The target was the UPF0235 protein A7A08_01086 from Hyphomicrobiaceae.

Target sequence: MPFRRDSEGVLLAVRLTPKSGRDQVEGIEEFDGAPVLKARVRAVPEDGKANSALEKLIAKWIGLPHTNVSVEKGGKSRLKQVRLEGDAETLDVVVRSRVKDLEA

Starting minibinder sequence: SNKPPFTPADQRRFRAAVRVVVREYVRFQEEGASEEEKEANLRRAAELKAKIESHGARTKRAARQMATLIFYLDQISGMVRSL

Folding the sequences together gives this model.
Amino acid sequence: MPFRRDSEGVLLAVRLTPKSGRDQVEGIEEFDGAPVLKARVRAVPEDGKANSALEKLIAKWIGLPHTNVSVEKGGKSRLKQVRLEGDAETLDVVVRSRVKDLEA
Amino acid sequence: SNKPPFTPADQRRFRAAVRVVVREYVRFQEEGASEEEKEANLRRAAELKAKIESHGARTKRAARQMATLIFYLDQISGMVRSL
Repeated sequence: MPFRRDSEGVLLAVRLTPKSGRDQVEGIEEFDGAPVLKARVRAVPEDGKANSALEKLIAKWIGLPHTNVSVEKGGKSRLKQVRLEGDAETLDVVVRSRVKDLEA
Repeated sequence: SNKPPFTPADQRRFRAAVRVVVREYVRFQEEGASEEEKEANLRRAAELKAKIESHGARTKRAARQMATLIFYLDQISGMVRSL
């Protein structure tokens, strides 16, 4: 699974392609032996624009308020850790469903 | 406002109630569920959503907490219907 839960919610592993033709969560791929979500955004990588676009894309994909979604690690890297803040047990259940939908 | 305010106590009690709905869905996945059990879960989620919606948000934080709880219920109900 391209995510783990902790006491604060869920942490997603995302490989981001900025400056793309669309904003989309595309699927799951393997990176360095571990699963990651593959995502693309139109926004350019500079000045945190791609990170902000990724936060909005993930919030929409899950259905969470944007303020509950933040890039926690990998600010300049294409490999991002994205925090979903909330009830960890509930978010784990919801995120698993969304990931399964990508695999179908 | 015509609605009672959504307080920190409301957040705690509604979050606990939402967790009951969620844990029941997890049990349905692991152990199976009758149609009657699924319908009861859907009714409890709908009733809980209505109770939450009967409150008014006096702060941005309360509005966000209410929206988050409703989000959980809507998602879980959709997933129960797909079992």

All structures and binding outcomes described here were predicted by computation, and none was measured.

The first mutant carried isoleucine in place of Gln75, a residue of binder helix 3 that lay against target Val94 and hydrogen-bonded to target Arg98. With this mutation, the binder ranked above the starting design in predicted binding. Ile75 gave up the hydrogen bond but touched target Gly63 as well as Val94, suggesting that a nonpolar side chain suited this patch. This mutant became the template, the best design so far and the basis for further mutation.

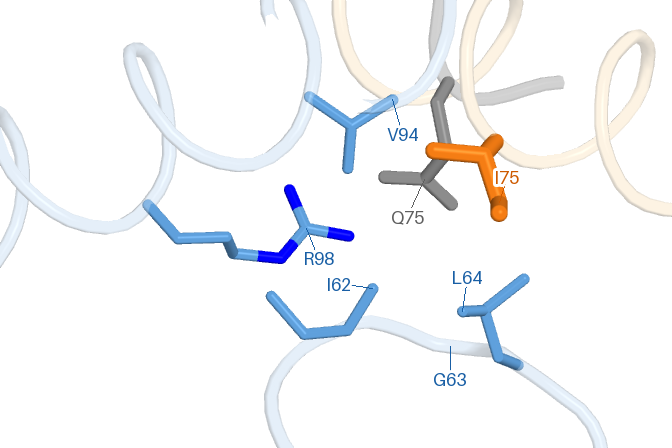
Isoleucine (orange) in place of binder Gln75 (gray), with target Ile62, Gly63, Leu64, Val94 and Arg98 in blue. In every panel, a dashed line is a polar contact in that particular model; the discussion ignores those that don't recur across predictions.

Threonine was next put in place of Met79, which rested on target Val94 and Ser97 from the same helix. The mutant was predicted to be strongly affinity-lowering. It could not be placed reliably on the target, perhaps because short, polar threonine could not reproduce the packing of methionine.

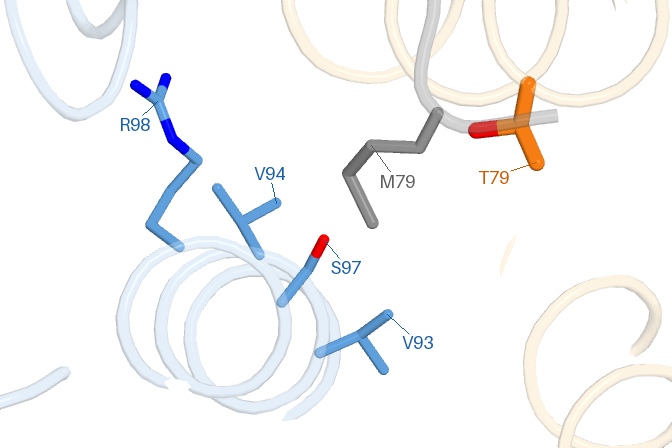
Threonine in place of Met79, with target Val93, Val94, Ser97 and Arg98.

Alanine in place of Met79 cut the side chain facing target Val94 and Ser97 to a methyl group. This change greatly decreased the computed affinity. Ala79 made no lasting contact, the binder shifted, and its Tyr72 lost a hydrogen bond to the backbone of target Asp87. The reach of methionine probably helped to hold the binder in position.

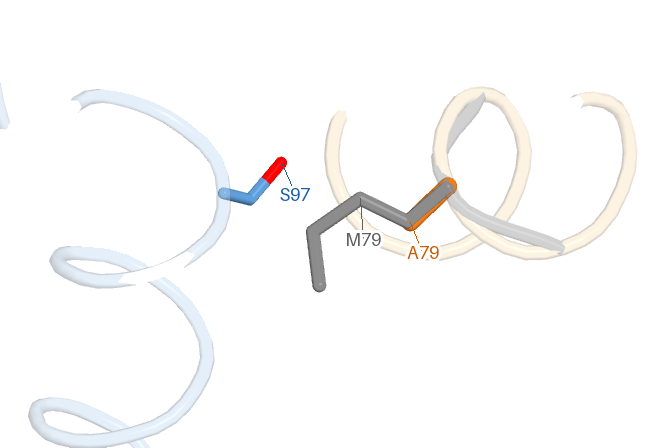
Alanine in place of Met79 near target Ser97, with the old binder overlaid on the new pose.

Another mutant presented phenylalanine in place of Met79 to the same two target residues. It was predicted to bind about as well as the template, which kept methionine. The ring covered target Val94, Ser97 and Arg98, so a large hydrophobic group apparently sufficed here, whether flexible or aromatic.

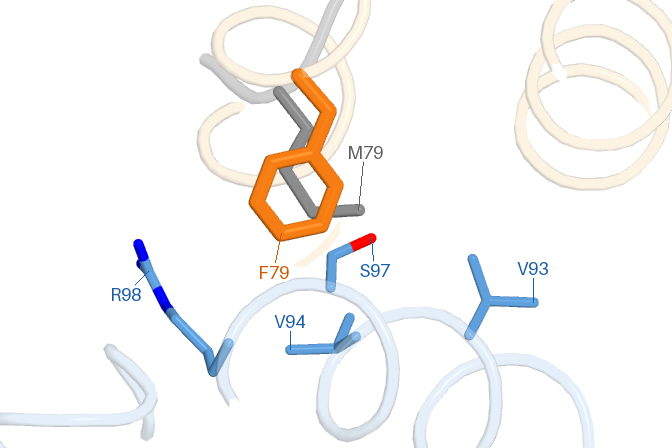
Phenylalanine in place of Met79, with target Val93, Val94, Ser97 and Arg98.

On binder helix 1, leucine was introduced in place of Arg15, which only grazed target Asp87. The target was expected to find this mutant a tighter partner, and it became the template. Leu15 settled against Asp87. Arginine had formed no salt bridge there, so an uncharged side chain that packed was plausibly more useful than an unpaired charge.

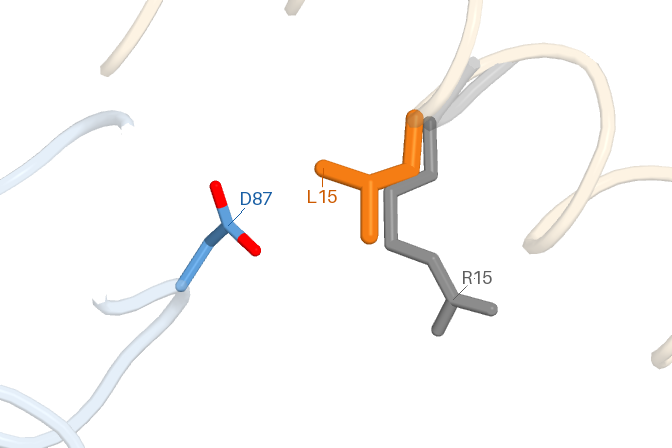
Leucine in place of Arg15, beside target Asp87.

Glutamine in place of Leu15 then made the contact with target Asp87 a polar one. The modelled binder remained about as able to bind, and leucine was retained. Gln15 also lay against Asp87, implying that this contact did not require a hydrophobic residue.

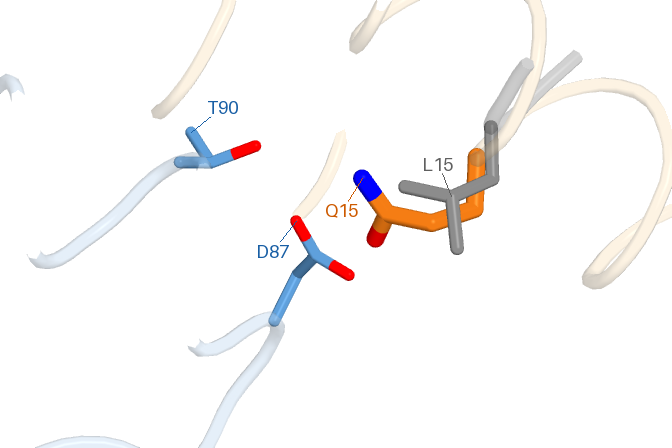
Glutamine in place of Leu15, with target Asp87 and Thr90.

On helix 3, phenylalanine was tried in place of Ile76, which made only glancing contact with target Val94. The mutant ranked alongside the template in predicted binding and was not kept. Phe76 reached target Thr90, Val93 and Val94, but binder Met79 lost contact with both valines, so one set of contacts may simply have replaced another.

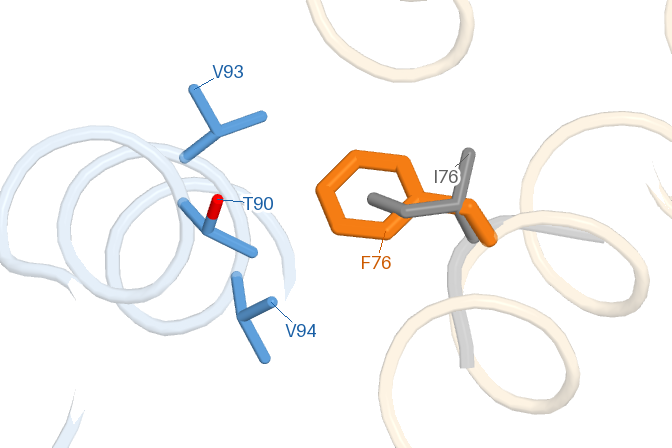
Phenylalanine in place of Ile76, with target Thr90, Val93 and Val94.

Tryptophan in place of Phe71 enlarged a helix 3 ring that leaned on target Pro65. The mutation was classed as affinity-preserving in the predictions and was set aside. Trp71 spread across target Gly63, Leu64 and Pro65, but wider coverage of this loop seemed to bring no net benefit.

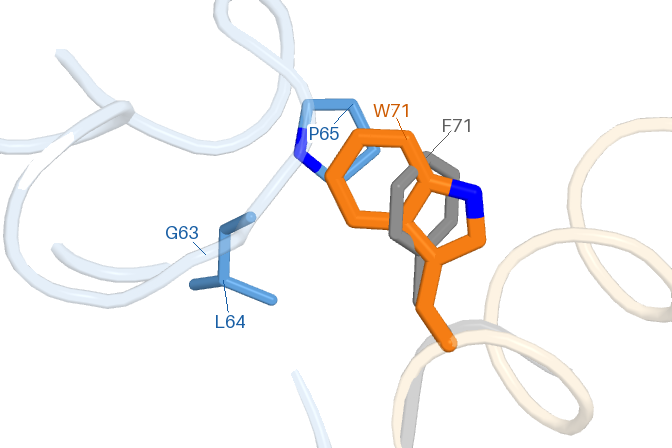
Tryptophan in place of Phe71, with target Gly63, Leu64 and Pro65.

The adjacent position received tryptophan in place of Tyr72, which touched target Asp87 and Thr90 and hydrogen-bonded to the Asp87 backbone. The change sharply decreased the predicted affinity. Trp72 bonded instead to the backbone of target Ile62 and lay against Leu64, Thr90, Leu91 and Val94. The binder shifted, and its Arg19 lost a salt bridge to target Glu89. The bulkier ring, lacking a hydroxyl, probably could not sustain the original arrangement.

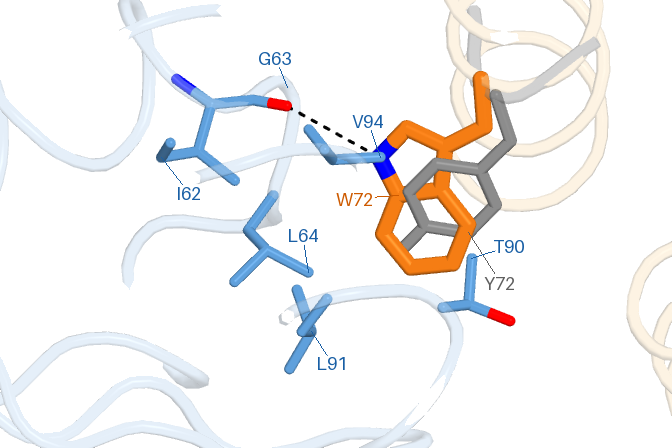
Tryptophan in place of Tyr72 near target Ile62, Leu64, Thr90, Leu91 and Val94, with the old binder overlaid on the new pose.

Isoleucine in place of Leu15 moved the branch point of the side chain resting on target Asp87. This mutant was predicted to bind about as well as the template and did not replace it. Ile15 kept the contact, which appeared insensitive to branching.

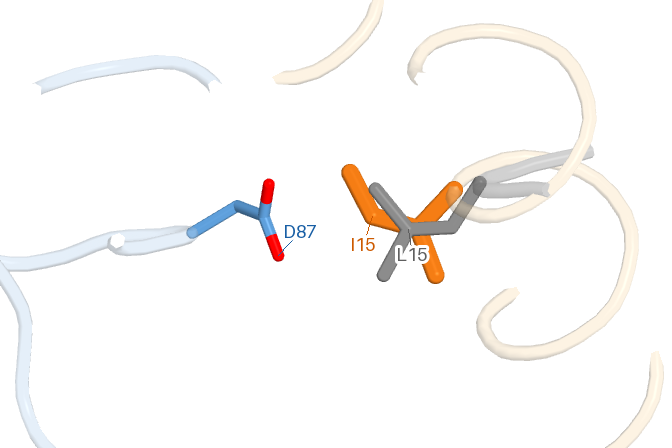
Isoleucine in place of Leu15, beside target Asp87.

Methionine in place of Leu15 offered target Asp87 an unbranched neighbor. The target was expected to find this an essentially unchanged partner, and leucine stayed. Met15 also touched Asp87. Binder Arg19 lost its salt bridge to target Glu89, while binder Tyr72 gained contact with target Leu91, possibly in compensation.

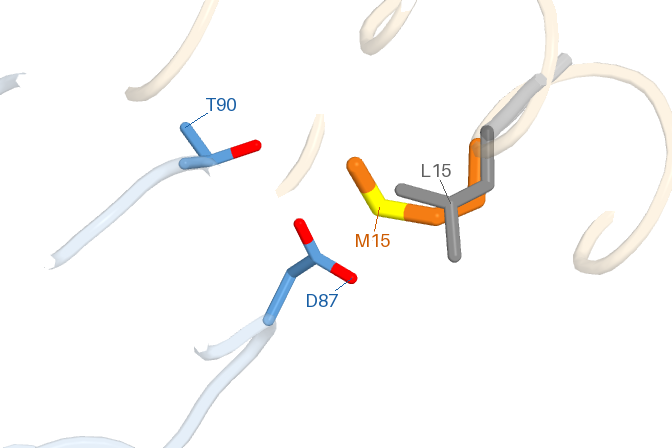
Methionine in place of Leu15, with target Asp87 and Thr90.

Glutamate was then put in place of Ala9, a helix 1 residue with no persistent target contact. The binder was predicted to be just as able to bind, and alanine was retained. Glu9 likewise made no steady contact, presumably lying too far away for its charge to matter.

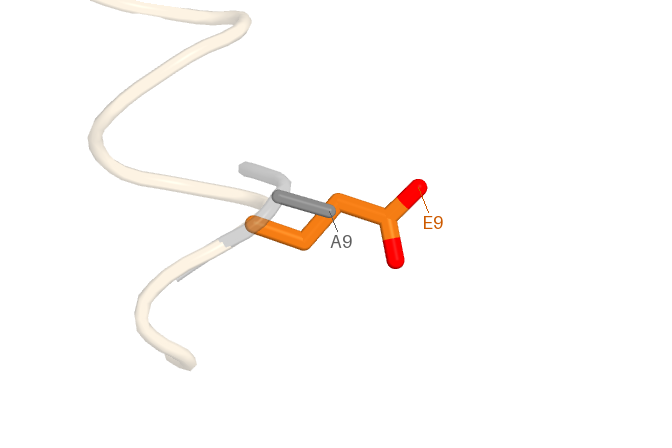
Glutamate in place of Ala9, with no target residue near enough to be drawn.

Isoleucine in place of Val22 added one carbon where helix 1 met target Thr90 and Val93. In computed binding, the mutant ranked level with the template, which was kept. Ile22 touched the same two residues while binder Met79 lost contact with target Val93, so the added bulk apparently offered little.

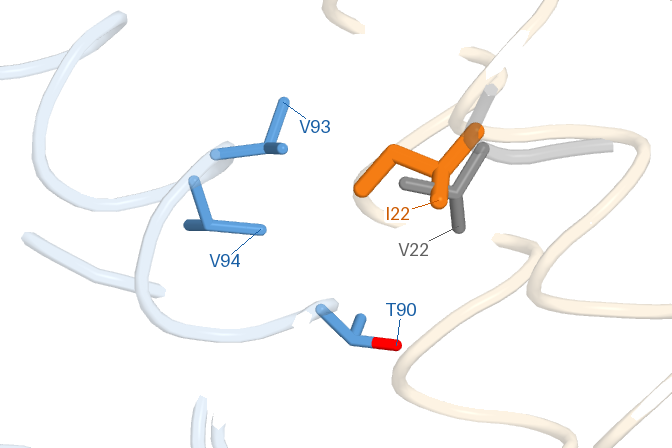
Isoleucine in place of Val22, with target Thr90, Val93 and Val94.

Glutamate in place of Arg19 reversed the charge of a helix 1 residue that formed salt bridges with target Asp87 and Glu89. The mutation was predicted to be affinity-lowering and was discarded. Glu19 still touched Asp87 but brought a negative charge close to both carboxylates, most likely turning attraction into repulsion.

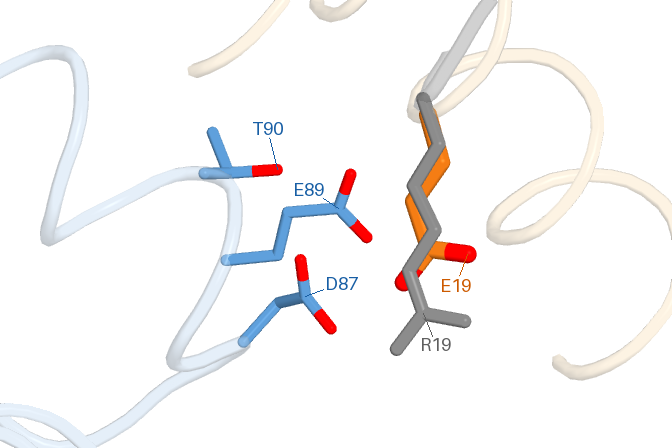
Glutamate in place of Arg19, with target Asp87, Glu89 and Thr90.

Alanine in place of Phe71 removed the ring that lay on target Pro65. The change greatly increased the predicted affinity, and this mutant became the template. Ala71 sat against target Leu64, binder Thr68 gained a hydrogen bond to target Asn68, and binder Tyr72 reached target Leu64 and Leu91. A small residue may have let helix 3 seat more comfortably than either aromatic ring allowed. However, the same Thr68 and Tyr72 contacts had appeared with Gln15 without benefit, so they did not by themselves explain the gain.

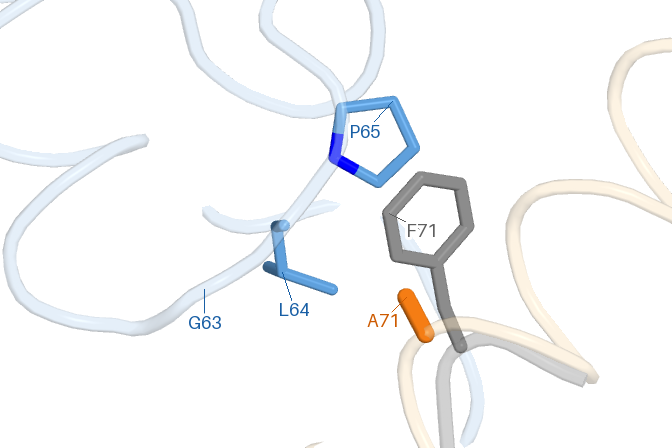
Alanine in place of Phe71, with target Gly63, Leu64 and Pro65.

Lysine in place of Arg19 altered the positive group paired with target Asp87 and Glu89. The mutant was predicted to bind about as well, and arginine was retained. Lys19 formed both salt bridges, suggesting that the charge mattered more than the group carrying it.

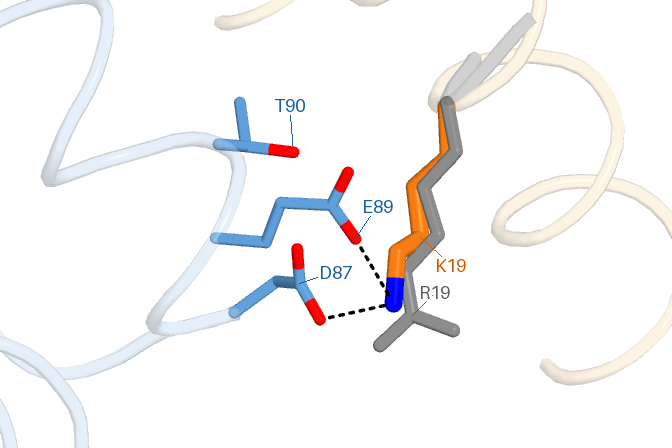
Lysine in place of Arg19, with target Asp87, Glu89 and Thr90.

The best design overall combined leucine in place of Arg15, alanine in place of Phe71 and isoleucine in place of Gln75. It ranked far above the starting design in predicted binding, and its interface was modelled with confidence.

Final sequence: SNKPPFTPADQRRFLAAVRVVVREYVRFQEEGASEEEKEANLRRAAELKAKIESHGARTKRAARQMATLIAYLDIISGMVRSL

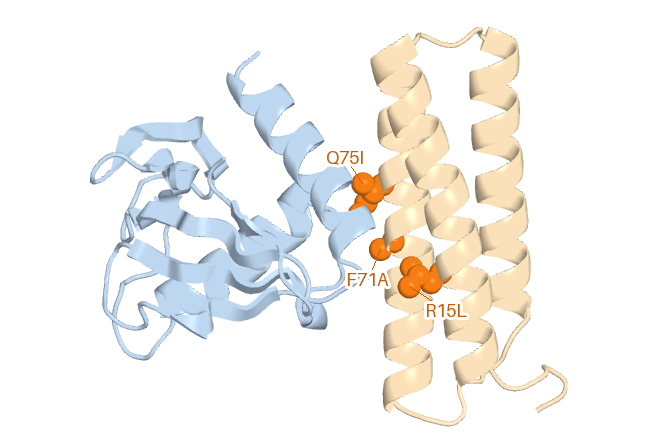
The final complex, with the target pale blue, the binder pale orange and side chains differing from the start as orange spheres.

Taken together, the predictions favored a binder that combined hydrophobic packing with positive charge beside target Asp87 and Glu89. On binder helix 1, arginine or lysine at position 19 paired with both acids, Arg23 added a salt bridge to target Glu89, and Val22, Tyr25 and Val26 gathered around target Val93. Binder position 15 was served about equally by leucine, isoleucine, methionine and glutamine, all uncharged.

On binder helix 3, the predictions favored a small residue, alanine, at position 71 against target Leu64, and tyrosine at 72 to bond with the backbone of target Asp87. They also favored nonpolar isoleucine at 75 against target Gly63 and Val94, and a large hydrophobic residue at 79 against target Val94 and Ser97. The choices to avoid were a short side chain at 79, tryptophan at 72, a negative charge at 19 and an aromatic ring at 71, while extra bulk at 22 or 76 brought no predicted benefit.